The target is the transcriptional repressor NrdR from Actinobacillus pleuropneumoniae serotype 3.

Target sequence: MRCPFCAAEETKVVDSRLAADGYQIRRRRECTSCKERFTTFESAELVVPYVIKNNGNRVPSDANKLRVSLSRALEKRPVSADDLEKAISKIIIQLQSTGEREVPSKLVGSLAMDALKQLDKVAYIRFASVYLSFDDIEEFTKEIEKLRE

Starting minibinder sequence: GPYERYRDAVVRFVRTVLSEDPRLAEALARFDEYDDEMEAAVERRAAEEGDPSPENRARIFEELLIYYAAQL

Backbone model:
Amino acid sequence: MRCPFCAAEETKVVDSRLAADGYQIRRRRECTSCKERFTTFESAELVVPYVIKNNGNRVPSDANKLRVSLSRALEKRPVSADDLEKAISKIIIQLQSTGEREVPSKLVGSLAMDALKQLDKVAYIRFASVYLSFDDIEEFTKEIEKLRE
Amino acid sequence: GPYERYRDAVVRFVRTVLSEDPRLAEALARFDEYDDEMEAAVERRAAEEGDPSPENRARIFEELLIYYAAQL
């Protein structure tokens, strides 16, 4: 790791401790050139990626947009607010797990359909019907054939 | 033709999903009625628009499916 004081390429760790209830590693480092000491923290980077729309535009991932879309599909369905919020959190974690800075909107839609399929079959149909396309019949047919086993 | 294959695949998908849960038997019965209504409405609207193409019939079908799925 480069020294922040003299830009030398080598610094050495002289101490390491767990910090923040074990969510971080606190390290003391010493530059081998200028002998200055400094502290670094190591933590998990949890990045929620941008969504690339069909028109090429990039927008931040937005749990509120997911909530609106899923809530519309779940209208008058017997699904609790807690189960909806758990599904939203799971989708966000799945997006974070890709490690990507950007994801296609198709992936977000696929994750939403997977969540609805587990929550409520009618809501799943409502959501899927919005994304049907005559021009993509071969992809849709493949998905249906998976259901037939 | 291509529209009928598409419609049949989509209808089969909906019926398959609804049939997976016995508690949705009423929704499945309602969808069977909607399927008949959608078939008639697609042909009527395509004739009114003067465009019987598979692409236009699919567009009309997709709009009707969104409407009827909300009624389930």

Every complex described here is a computed model, and every binding outcome is a prediction, not a measurement.

## Step 1

R5->E + Y6->F + F13->Q ranks far worse than the starting design, which remains the current lead. In the binder's first helix, F13 rests against target Y124, A128, F140, I144 and L147, while Y6 meets target S133, F134 and I137. Polar glutamine probably suits that hydrophobic surface poorly, but the variant cannot be placed reliably, and any of the three mutations could contribute.

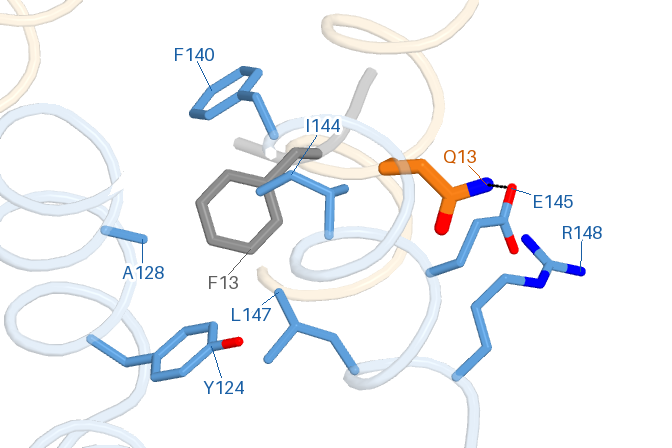
F13->Q near target Y124, A128, F140 and I144, with the old side chain gray, the new one orange and target residues blue. Here and below, any dashes link polar atoms that lie close in one sampled model; the description keeps to bonds found in a majority of the models.

## Step 2

L24->Y + A58->L + E62->R is expected to be a stronger binder and becomes the current lead. In a binder loop, Y24 keeps leucine's packing against target K121 and V122 and adds a hydrogen bond to the K121 backbone. In the third helix, position 58 loses touch with target F134, and the hydrogen bond from position 62 moves from the backbone of target F134 to that of L132. Tyrosine's extra bond may help, though its effect is not isolated.

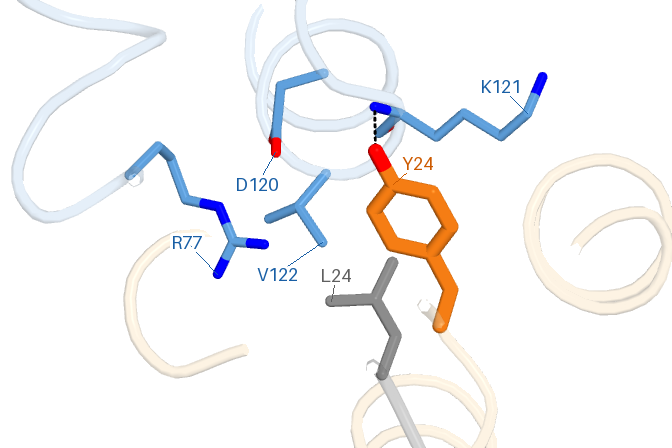
L24->Y beside target R77, D120, K121 and V122.

## Step 3

With R62->M + I66->V + A69->S, the design ranks far worse. Methionine lies against target S129 but cannot replace arginine's hydrogen bond to L132. Binder V66 and S69 keep their packing partners, yet the binder backbone at 69 and 70 no longer bonds to target R126. Losing these polar anchors plausibly loosens the third helix.

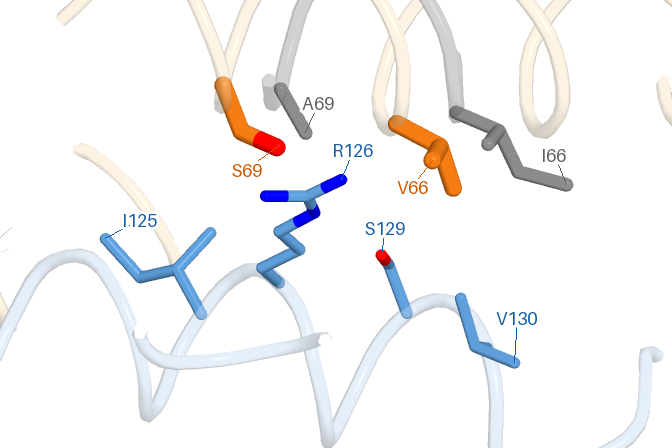
A69->S + I66->V near target I125, R126, S129 and V130.

## Step 4

E20->D + R62->V + L65->I is expected to be a much weaker binder. V62 gives up the bond to the target's L132 backbone, both V62 and I65 only graze target S129, and binder D20 finds no lasting partner. Valine and isoleucine branch close to the backbone, which may cost both reach and helix stability.

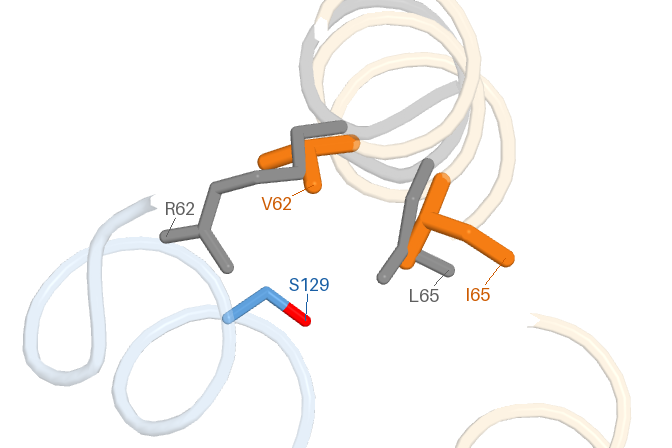
R62->V + L65->I near target S129, with the old binder overlaid on the new pose.

## Step 5

The combination R5->V + T16->R + I66->Y ranks worse. V5 loses contact with target F134, and R16 reaches target L147 but puts its positive charge beside R148. The bulky Y66 now leans on target R126, while the hydrogen bonds from binder positions 62, 69 and 70 disappear. Charge repulsion and crowding are both possible causes.

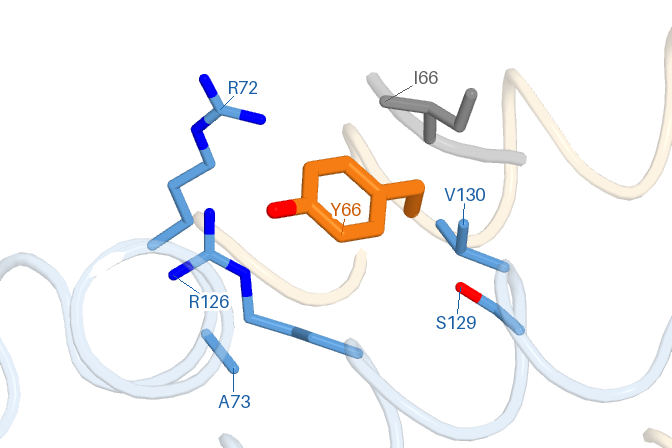
I66->Y among target R72, A73, R126, S129 and V130.

## Step 6

On its own, L72->M is expected to give a weaker binder. Both side chains sit against target V122 at the binder's C-terminus, so the contacts do not explain the difference.

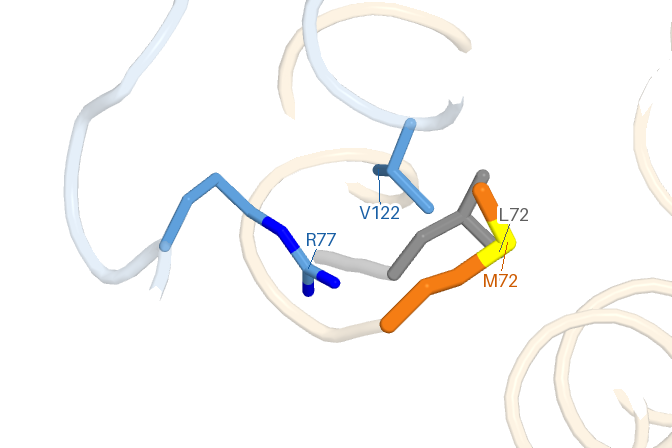
L72->M next to target R77 and V122.

## Step 7

R62->Y + A69->R + L72->V ranks far worse. Y62 merely brushes target S129, S133 and F134, without bonding to L132. Binder R69 adds contact with target V130, and the V72 backbone bonds to target R77, but binder L65, I66 and A70 all lose interactions. The additions apparently cannot compensate for a less well seated third helix.

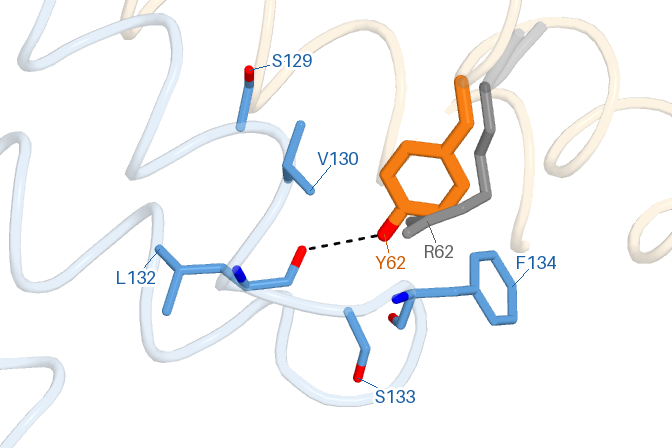
R62->Y near target S129, V130, L132, S133 and F134.

## Step 8

V17->Y + L18->V + I66->F is expected to be a far weaker binder. In the current lead, V17 fits against target K121, Y124 and I125, L18 against I125, and I66 against S129 and V130. Aromatic rings may be too large for positions 17 and 66, but the variant has no dependable binding geometry to confirm this.

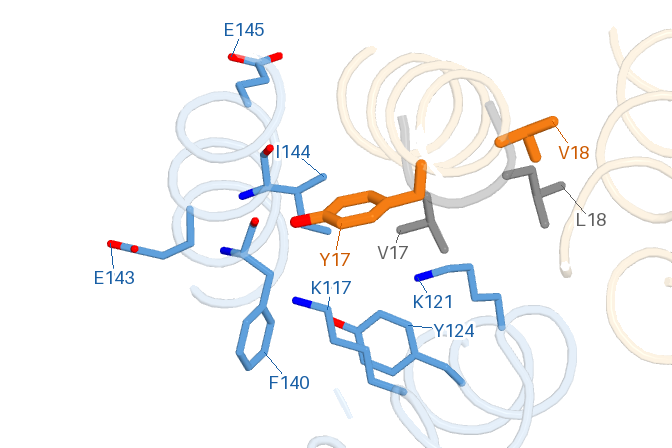
V17->Y + L18->V near target K117, K121 and Y124, with the variant overlaid on the earlier pose.

## Step 9

After V14->F + L65->S + I66->L, the design ranks worse. F14 still meets target I125, and L66 still meets target S129 and V130. The small serine at 65 no longer holds contact with S129, a plausible cost, although the other mutations also change the interface's shape.

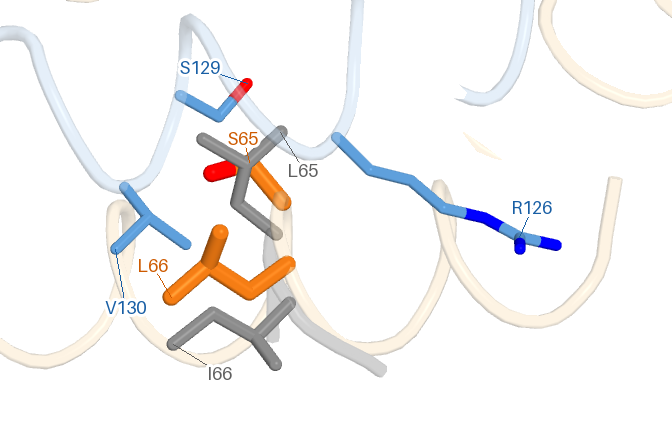
I66->L + L65->S facing target R126, S129 and V130.

## Step 10

A9->E ranks about the same and is not kept. Where alanine only skims the target, glutamate packs against its I137 and hydrogen-bonds to T141. The cost of partly removing a charge from water may cancel that gain, and binder R12 also moves near the like-charged target R148.

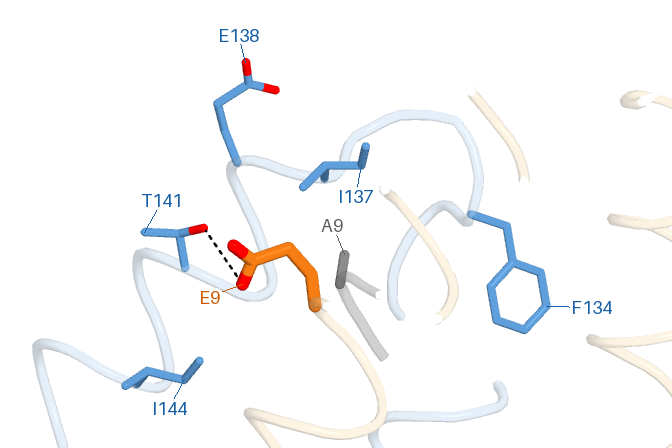
A9->E beside target I137, E138 and T141.

## Step 11

R5->T + L18->D + I66->V is expected to be a much weaker binder. T5 leaves target F134 and D18 leaves target I125, while V66 keeps its partners. The whole binder shifts, and its F13 separates from target A128 and F140. Replacing a nonpolar interface leucine with a charge may be what unsettles the first helix.

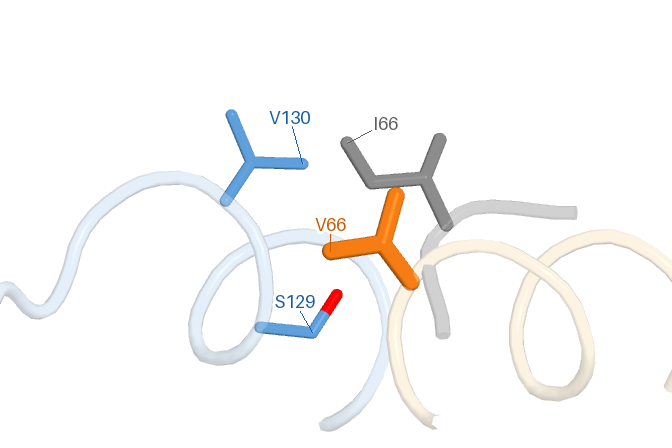
I66->V against target S129 and V130.

## Step 12

V17->A + E20->Q + E26->D ranks better, and all three mutations pass into the current lead. A17 retains target Y124 and I125 and trades K121 for L147. Q20 packs against target K121 and L147, and binder F13 regains L147, while D26 makes no stable target contact. A smaller residue at 17 may let the helix settle closer to L147, but the credit cannot be divided.

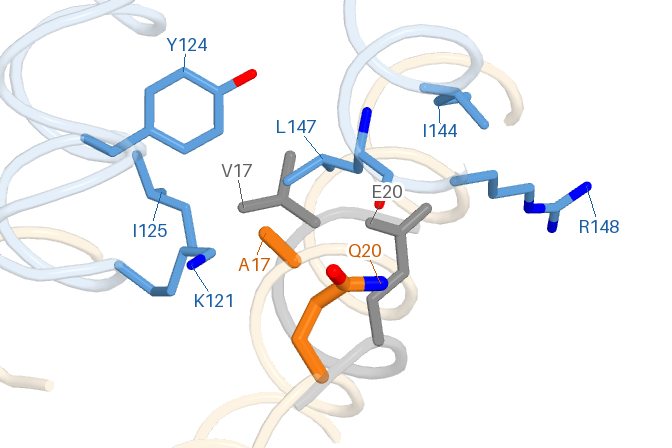
V17->A + E20->Q near target K121, Y124, I125 and L147.

## Step 13

F13->L + V14->W + R62->T ranks far worse than this updated lead. L13 keeps target F140, E143 and I144 but loses Y124, I125, A128 and L147, suggesting that leucine cannot span the patch as the ring does. W14 gains a hydrogen bond to target S129, whereas T62 lacks the bonds that arginine now makes to the target backbone at V130 and L132.

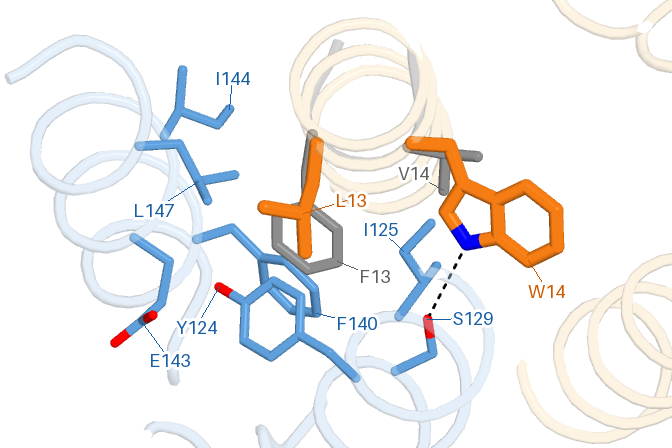
F13->L + V14->W among target Y124, I125, S129, F140 and I144.

## Step 14

With R5->E + Q20->H + L72->V, the design is expected to be a far weaker binder. Position 5 stays peripheral, and H20 loses glutamine's packing against target K121 and L147. As in step 7, the V72 backbone bonds to target R77 while binder A70 releases target R126. Either disturbance could matter.

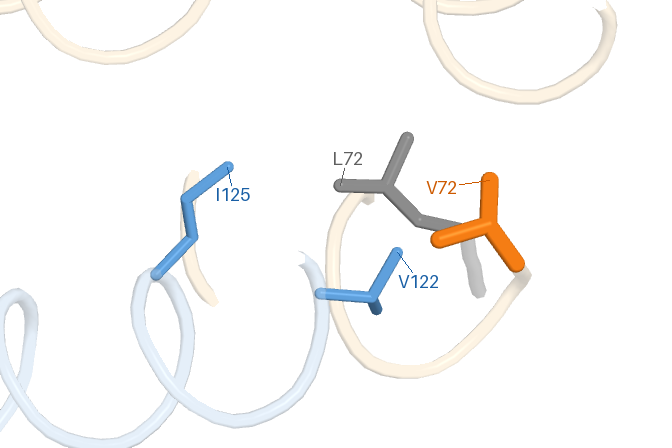
L72->V beside target V122 and I125.

## Step 15

L72->E alone ranks far worse. Glutamate still touches target V122 and its backbone bonds to target R77, but binder A70 loses its bond to target R126, and binder A17 loses target L147. A carboxylate is probably a poor substitute for leucine beside a nonpolar valine.

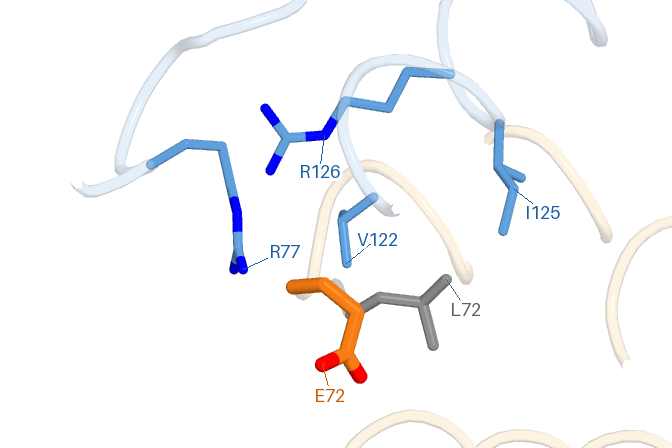
L72->E near target R77, V122, I125 and R126.

## Step 16

A70->E leaves the ranking essentially unchanged and is not carried forward. The bond to target R126 comes from the binder backbone and survives the swap. Glutamate forms no salt bridge with that arginine, which may be why the opposite charge brings no benefit.

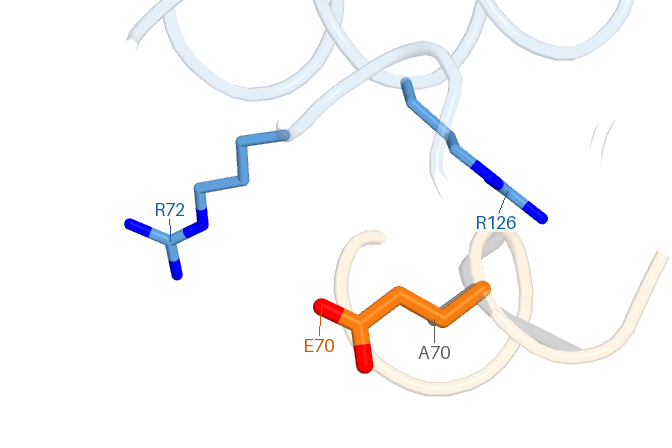
A70->E near target R72 and R126.

## Step 17

R62->D is expected to be a stronger binder and becomes the current lead. Aspartate exchanges arginine's bonds to the target backbone at V130 and L132 for one at F134, and packs against S133. Binder Y6 also gains S133 contact and a bond to the F134 backbone, and A9 meets target I137, although L72 leaves target V122. This single mutation earns the credit. A short side chain that accepts a backbone hydrogen bond probably lets the target loop draw closer to both binder helices.

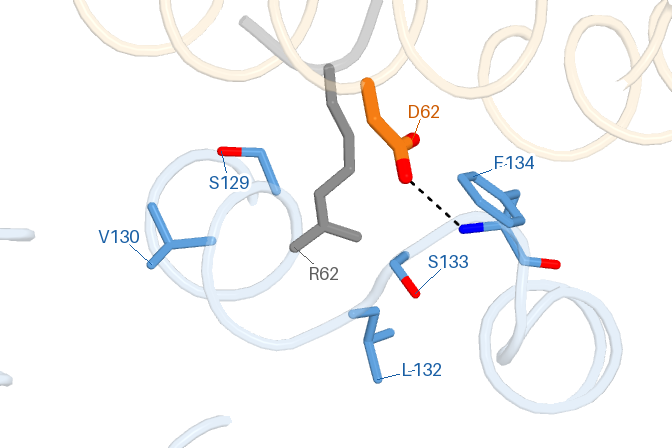
R62->D beside target V130, L132, S133 and F134.

## Step 18

F13->Y + Y24->A + A69->V ranks far worse. Y13 hydrogen-bonds to target Y124 but loses A128, and V69 adds contact with target I125. A24 surrenders tyrosine's packing against target D120, K121 and V122 and its bond to the K121 backbone. Binder D21 picks up such a bond but approaches the like-charged D120. Both the missing ring at 24 and a hydroxyl in the hydrophobic patch may hurt.

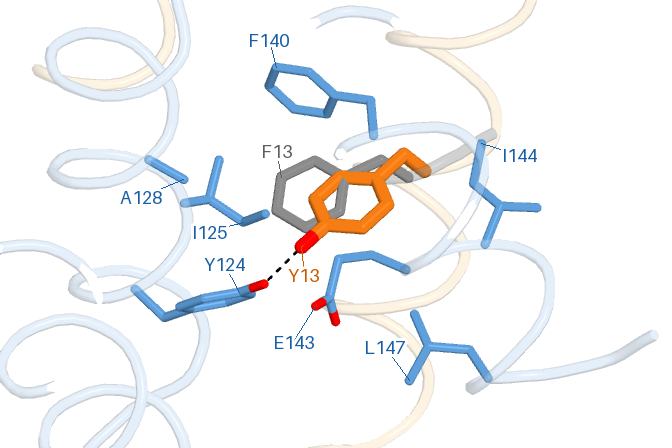
F13->Y among target Y124, I125, A128, F140 and L147.

## Step 19

Y6->F + F13->V + A17->W is expected to be a much weaker binder. Lacking the hydroxyl, F6 loses the bond to target F134 and holds only I137, while V13 reaches only target I144. W17 adds packing and a backbone bond at target K121, but its bulk may lift the helix, since binder A9, R12 and V14 also lose contacts.

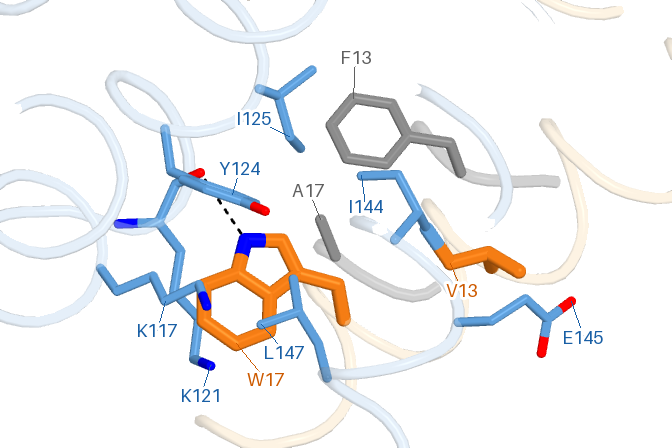
F13->V + A17->W near target K121, Y124, I125, I144 and L147.

## What NrdR wants from a binder

The best design carries V17->A + E20->Q + L24->Y + E26->D + A58->L + E62->D and ranks far better than the start, with a confidently predicted interface.

Final sequence: GPYERYRDAVVRFVRTALSQDPRYADALARFDEYDDEMEAAVERRAAEEGDPSPENRLRIFDELLIYYAAQL

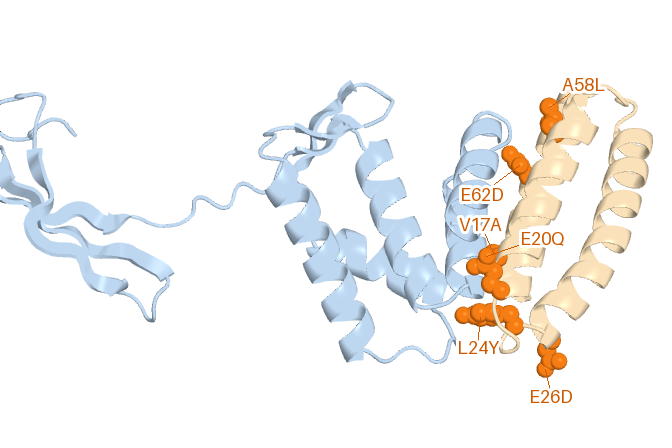
The final complex, with the target pale blue, the binder pale orange and side chains that differ from the start as orange spheres.

The predictions favor a first helix that covers the hydrophobic surface formed by target Y124, I125, A128, F140, I144 and L147. Binder F13 is its centerpiece, and every variant replacing it ranks far worse, though always alongside other mutations. Around it, the favored pattern is nonpolar V14 and L18, a small A17 and a neutral Q20. Tyrosines at binder positions 6 and 24 flank this patch, each combining ring packing with a hydrogen bond to the target backbone.

On the third helix, the models favor a side chain at 62 that bonds to the backbone of the target loop around S133 and F134, with aspartate preferred over arginine. Aliphatic L65 and I66 cover target S129 and V130, the A69 backbone engages target R126, and leucine ranks above methionine or glutamate at binder position 72.

The predictions argue against a negative charge at 72 and, less directly, against a charge at 18, aromatic bulk at 17 or 66, and nonpolar residues at 62. Glutamate at 9 or 70 offers no predicted gain, and new hydrogen bonds do not rescue variants that give up the central packing.